Student: The target is an anti-sigma factor antagonist from Cyanophyceae: MQVFSLPHQVEVVQLSGHLNAAHADAFRDQLIAAVSSGESTALLLDMSQVESMDSAGLMVLVSALSLAQSLNRPLNLCSVSAPVRIILELTQLDRLFPIFKDRAACETAQV

The starting binder is a nanobody: DVQLVESGGGLVQPGGSLRLSCAASGDISGISYRGWYRQAPGKQRELVATITIFDYTDYADSVKGRFTISRDNAKNTVYLQMNSLRPEDTAVYYCNAKRQVNAGPIESYWGQGTLVTVSS

Folding the sequences together gives this model.
Amino acid sequence: MQVFSLPHQVEVVQLSGHLNAAHADAFRDQLIAAVSSGESTALLLDMSQVESMDSAGLMVLVSALSLAQSLNRPLNLCSVSAPVRIILELTQLDRLFPIFKDRAACETAQV
Amino acid sequence: DVQLVESGGGLVQPGGSLRLSCAASGDISGISYRGWYRQAPGKQRELVATITIFDYTDYADSVKGRFTISRDNAKNTVYLQMNSLRPEDTAVYYCNAKRQVNAGPIESYWGQGTLVTVSS
Repeated sequence: MQVFSLPHQVEVVQLSGHLNAAHADAFRDQLIAAVSSGESTALLLDMSQVESMDSAGLMVLVSALSLAQSLNRPLNLCSVSAPVRIILELTQLDRLFPIFKDRAACETAQV
Repeated sequence: DVQLVESGGGLVQPGGSLRLSCAASGDISGISYRGWYRQAPGKQRELVATITIFDYTDYADSVKGRFTISRDNAKNTVYLQMNSLRPEDTAVYYCNAKRQVNAGPIESYWGQGTLVTVSS
């Protein structure tokens, strides 16, 4: 009797650089592709290399969250820098995005 | 929990208008998706319109230009303005909200539905 293997629980997307109006189109395309990949497994946005974020980047991020929710796909963040975290807290969007310390914390929390 | 209450359904003639409301209450943290769905007799439930917390909207092709989704943040209420109604718009309309808390599965909340009948 073979042991049933569980599917991959977390799909990771590495974001980097400045998530701002100048880069919003590329950012949006990356997130739409990742969210729409056809898997229902959780998606984890690793933000360890994200240097800054403005309102345009934030709107793309929220739109990706809404798309993921429409596809019943959990979307999580990890490794959010202090400057970015302050932006999320000031806009109260930290209540919308599950934020983990790092990739390992998110993978451990998966059920 | 999140509770959703729809209102505004009814009987209307073709070409008429209705405005649906969906009030949300309870713990609404983590919700970034609000939407309207409909289910006609004998058909599967289908998406009608969605709105984000930044008021980005999207619509099913069959309703574009006739329906408008909007929200009132102070009242935690989402609206669906339905203009130029057609008999094929007859359905039970449901509002939906989805929440993710931590890494758990997506939680989905539905209202009880409000019937819209478009008939001459």

Where is the site?

Tutor: It spans the target's helix from L58 to S70, the following N72 to N76, a patch from T91 to F100, and residues at both chain ends. Numbering is sequential along each chain, with no antibody scheme. All structures and outcomes here are unverified computational predictions, not measurements.

Student: The starting binder has no reliable pose to read contacts from. What does S32W in its CDR1 do?

Tutor: It scores below the start. The pose remains uncertain, so no contact explains why.

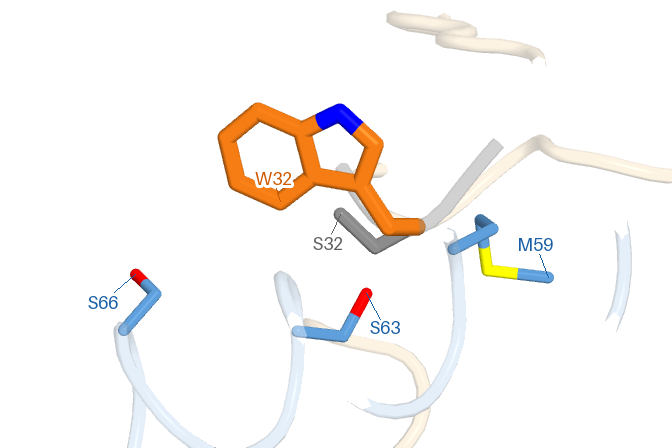
S32W near target M59, S63 and S66, with the old binder overlaid on the new pose, the old side chain gray, the new orange and the target blue. In every panel, a dashed line is a polar contact in that particular model; some don't hold up in repeat predictions, and the text doesn't count them.

Student: And P105V in CDR3, again without known contacts?

Tutor: It is predicted to strengthen binding greatly and becomes the parent sequence. A credible pose appears, although V105 only grazes target P74. Removing proline may free the loop's backbone to fit.

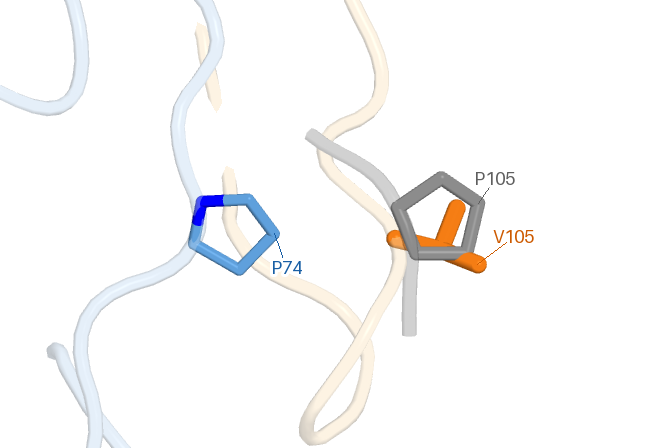
P105V beside target P74.

Student: Binder S32 now hydrogen-bonds to target Q69 and rests on L96, while G104 in CDR3 brushes P74 and Q110. What about S32R with G104L?

Tutor: The pair scores far below the parent sequence, with no dependable pose. Both swaps add bulk, and either might crowd the interface.

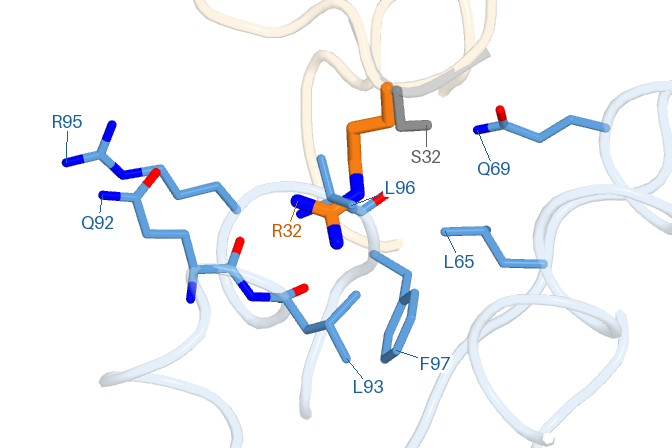
S32R overlaid on the earlier pose, near target Q69 and L96.

Student: Binder Y33 in CDR1 lies against target Q69 and S70, and S108 in CDR3 skims N72. How do Y33F and S108A fare?

Tutor: Together they are predicted to be beneficial, and both carry forward. F33 keeps the same packing, suggesting the hydroxyl is dispensable. Binder A108, I106 and G104 gain backbone-to-backbone hydrogen bonds with target Q2, F4 and L6 respectively, and V105 settles on S5. CDR3 seems to pair with the target's first strand, though neither swap can be credited alone.

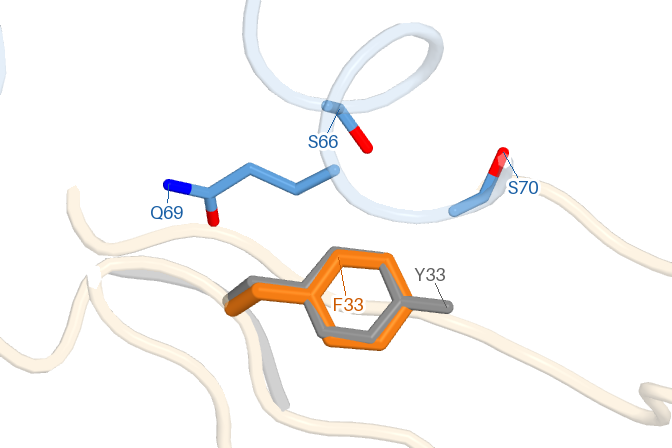
Y33F with target S66, Q69 and S70.

Student: In CDR3, K98 packs against target Q69 and hydrogen-bonds to its backbone and to N72; R99 hardly reaches Q69. What of K98T with R99Q?

Tutor: They are predicted to weaken binding sharply, and the pose becomes unreliable. Threonine probably cannot match lysine's reach, but the two positive charges disappear together, so the cause is unresolved.

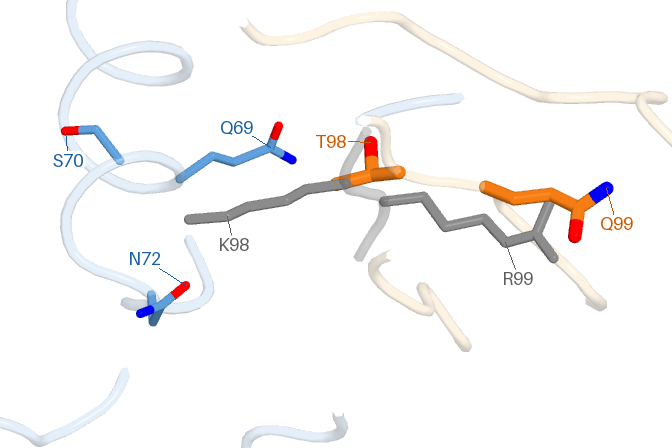
K98T and R99Q overlaid on the earlier pose, near target Q69, S70 and N72.

Student: Besides its backbone bond, binder I106 nestles among target F4, Q69, N72, R73 and P74. What happens with I106W?

Tutor: This variant is predicted to be highly damaging and has no convincing pose. The indole may be too large for that space.

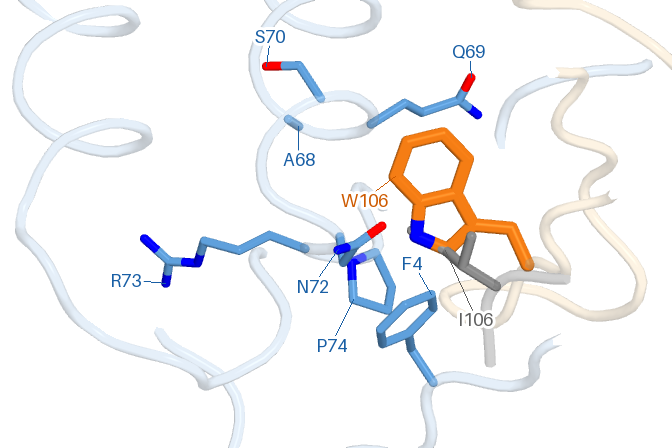
I106W overlaid on the earlier pose, near target F4, N72, R73 and P74.

Student: Binder Q100 in CDR3 touches target P74 and P98 and hydrogen-bonds to N76 and the L75 backbone. What if Q100L joins I106M, at the position beside target F4?

Tutor: The variant scores far below the parent sequence and cannot be placed reliably. Leucine lacks glutamine's hydrogen-bonding amide, and methionine lacks isoleucine's branching; either could matter.

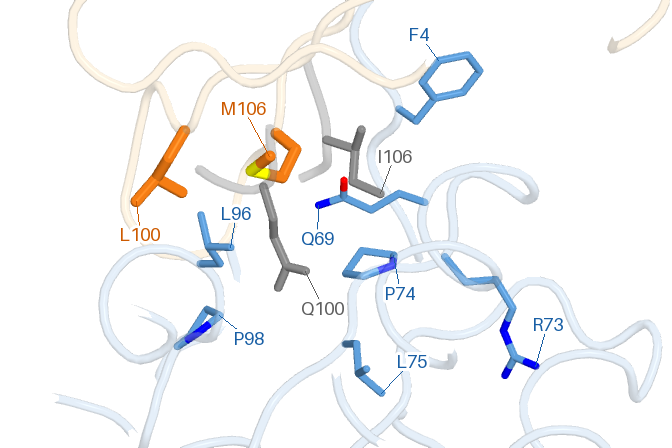
Q100L and I106M overlaid on the earlier pose, near target F4, P74, L75 and P98.

Student: And Q100F alone, replacing that amide by target L75 and N76?

Tutor: It is predicted to be strongly deleterious, leaving no trustworthy pose. A phenyl ring cannot supply those hydrogen bonds and may not fit.

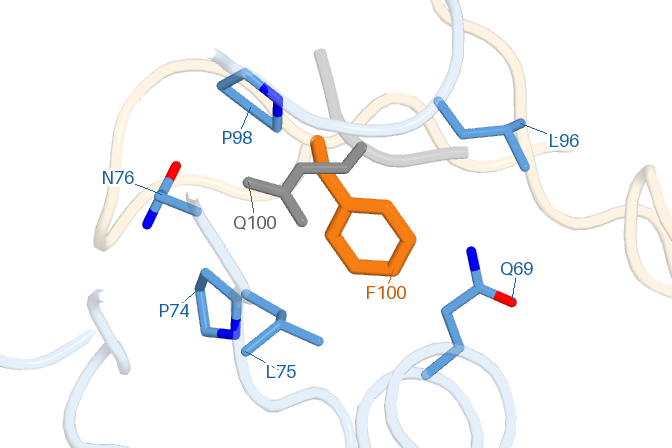
Q100F with target P74, L75, N76 and P98.

Student: Binder G30 in CDR1 grazes target L96, and Y56 in CDR2 leans on S63. What about G30S with Y56T?

Tutor: Predicted binding weakens greatly, and the docking becomes uncertain. Losing the ring against the helix could explain it, as could losing glycine's flexibility.

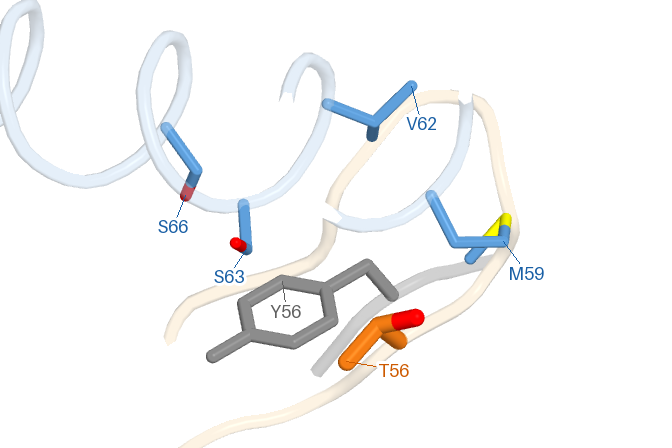
Y56T overlaid on the earlier pose, near target M59, V62, S63 and S66.

Student: Binder S32 and K98 both hydrogen-bond to target Q69, with S32 also touching L96 and K98 bonding to N72. How do S32L and K98H do?

Tutor: They score far below the parent sequence, without a settled pose. Leucine loses the hydroxyl, and histidine is shorter than lysine and usually uncharged, so both plausibly disturb these polar contacts.

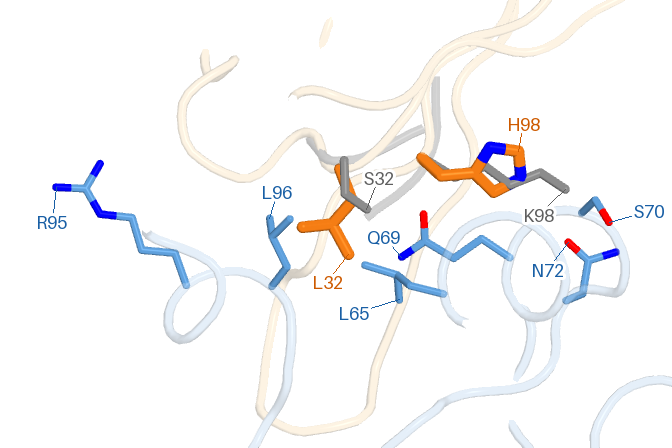
S32L and K98H overlaid on the earlier pose, near target Q69, N72 and L96.

Student: Binder I31 in CDR1 has no consistent target contact. What does I31L do?

Tutor: It is predicted to be very damaging, and confidence in the pose collapses. Contacts don't explain this; perhaps isoleucine supports the loop's shape.

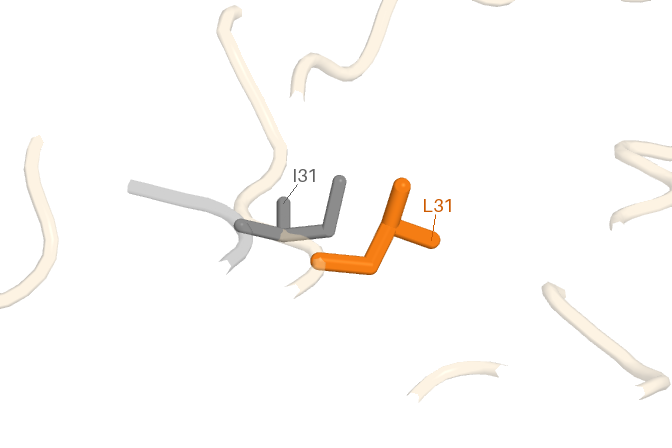
I31L overlaid on the earlier pose, with no target residue close enough to draw.

Student: Binder T52 in CDR2 sits against target V62. What about T52V?

Tutor: It is predicted to be advantageous and joins the parent sequence. V52 rests on target S66, while binder I53 gains packing on V62 and F54 on L58. Trading a hydroxyl for a methyl apparently seats CDR2 better on this largely nonpolar helix face.

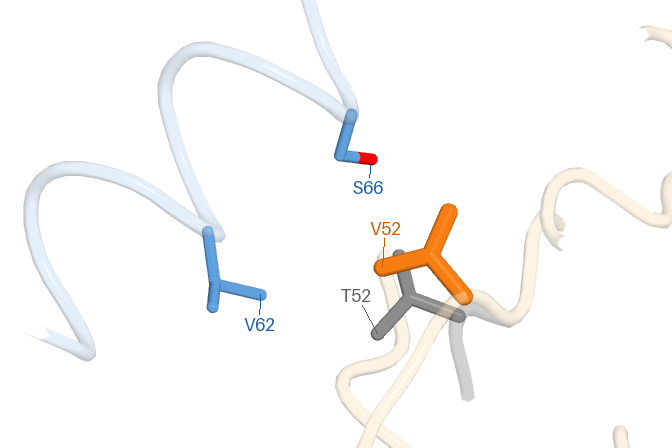
T52V with target V62 and S66.

Student: Binder G104 has its backbone bond to target L6, and V105 lightly touches V3, F4, S5 and P74. What of G104S with V105Y?

Tutor: The pair is predicted to be neutral, and the parent sequence stays. S104 hydrogen-bonds to target Q110 instead of L6, and Y105 just brushes P74. Binder I106 loses its bond to F4, and Q100 its packing on L75 and P98, so gains and losses may cancel.

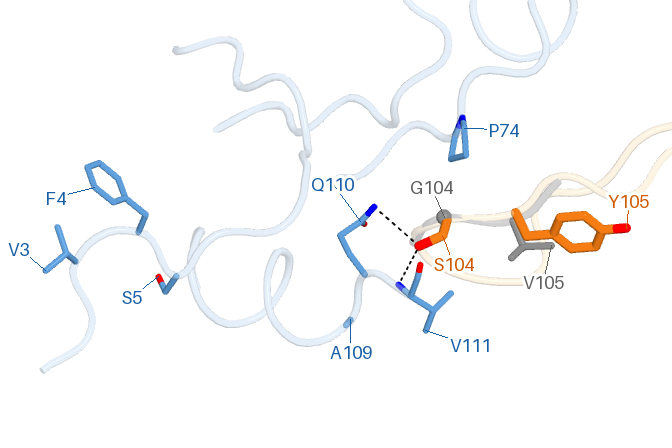
G104S and V105Y with target F4, S5, P74 and Q110.

Student: Binder Q100 packs on target P74, L75 and P98, still bonding to L75 and N76. How does Q100N fare?

Tutor: It scores below the parent sequence. N100 keeps the bond to the L75 backbone and packs against F97 and P98, but loses N76 and P74. The shorter amide probably cannot bridge both hydrogen-bond partners.

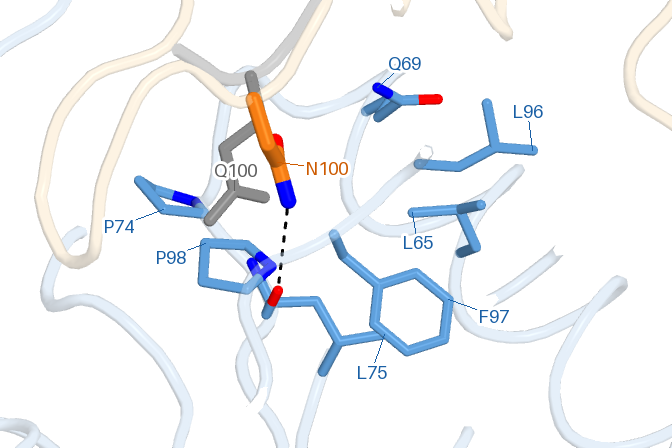
Q100N with target P74, L75, F97 and P98.

Student: With V52 present, binder I106 bonds to target F4's backbone and contacts N72, R73 and P74. What does I106W do here?

Tutor: It is again predicted to weaken binding greatly, though a pose survives. W106 keeps the F4 bond, packs on F4, N72 and P74, and hydrogen-bonds to the N72 backbone, but leaves R73. These contacts don't explain so large a drop; strain from the bulky ring might.

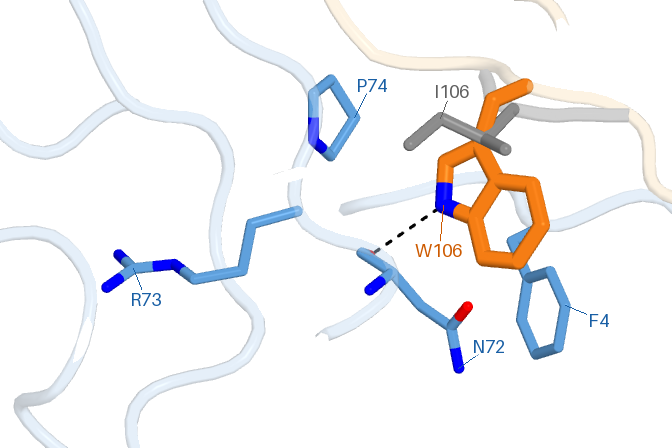
I106W with target F4, N72, R73 and P74.

Student: And V105T, where the binder's valine skims target V3 to S5 and P74?

Tutor: It is predicted to be tolerated, scoring about level, and is not kept. T105 hydrogen-bonds to target S5, perhaps merely replacing a bond to water.

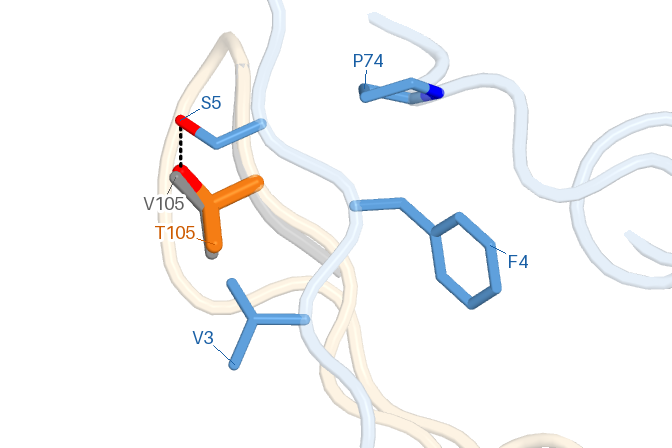
V105T with target V3, F4, S5 and P74.

Student: What about Q100F in this parent sequence, where the glutamine bridges target L75 and N76?

Tutor: It scores far below, once more without a reliable pose. Together with Q100N, this suggests that both the amide and its reach matter.

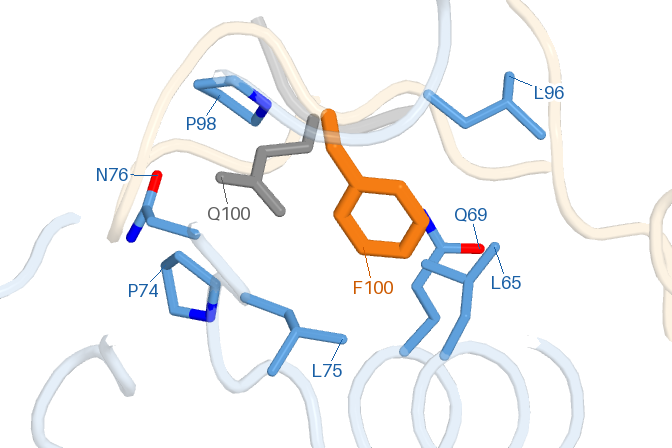
Q100F overlaid on the earlier pose, near target P74, L75, N76 and P98.

Student: Which design is best overall?

Tutor: The one carrying Y33F, T52V, P105V and S108A, which scores far above the start and has a confident predicted interface: DVQLVESGGGLVQPGGSLRLSCAASGDISGISFRGWYRQAPGKQRELVATIVIFDYTDYADSVKGRFTISRDNAKNTVYLQMNSLRPEDTAVYYCNAKRQVNAGVIEAYWGQGTLVTVSS

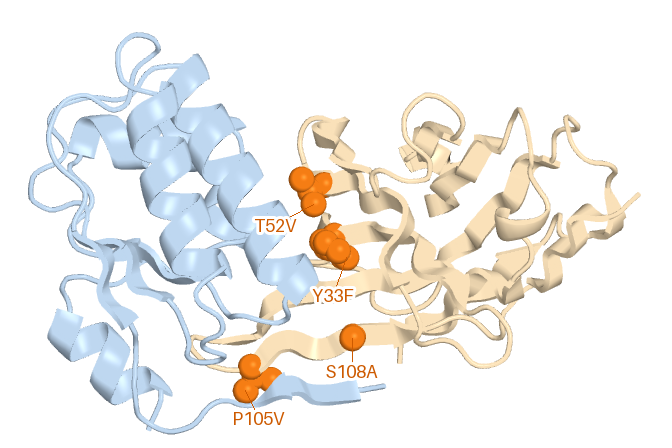
The final complex, with the target pale blue, the binder pale orange and the changed side chains as orange spheres.

Student: So what does this target want from a binder?

Tutor: The predictions favor nonpolar and aromatic packing along its helix and the neighboring T91, L93 and L96, supplied by binder F33, V52, I53, F54 and Y56. They favor long polar side chains just beyond it: binder K98 for target Q69, S70 and N72, and Q100 for L75 and N76. They also favor CDR3 pairing its backbone with target Q2, F4 and L6, through binder A108, I106 and G104. Binder position 105 accepts valine or threonine but disfavors proline. The predictions argue against bulk at 32, tryptophan at 106, a shorter or nonpolar side chain at 100, and even leucine at 31, where isoleucine has no steady hold on the target.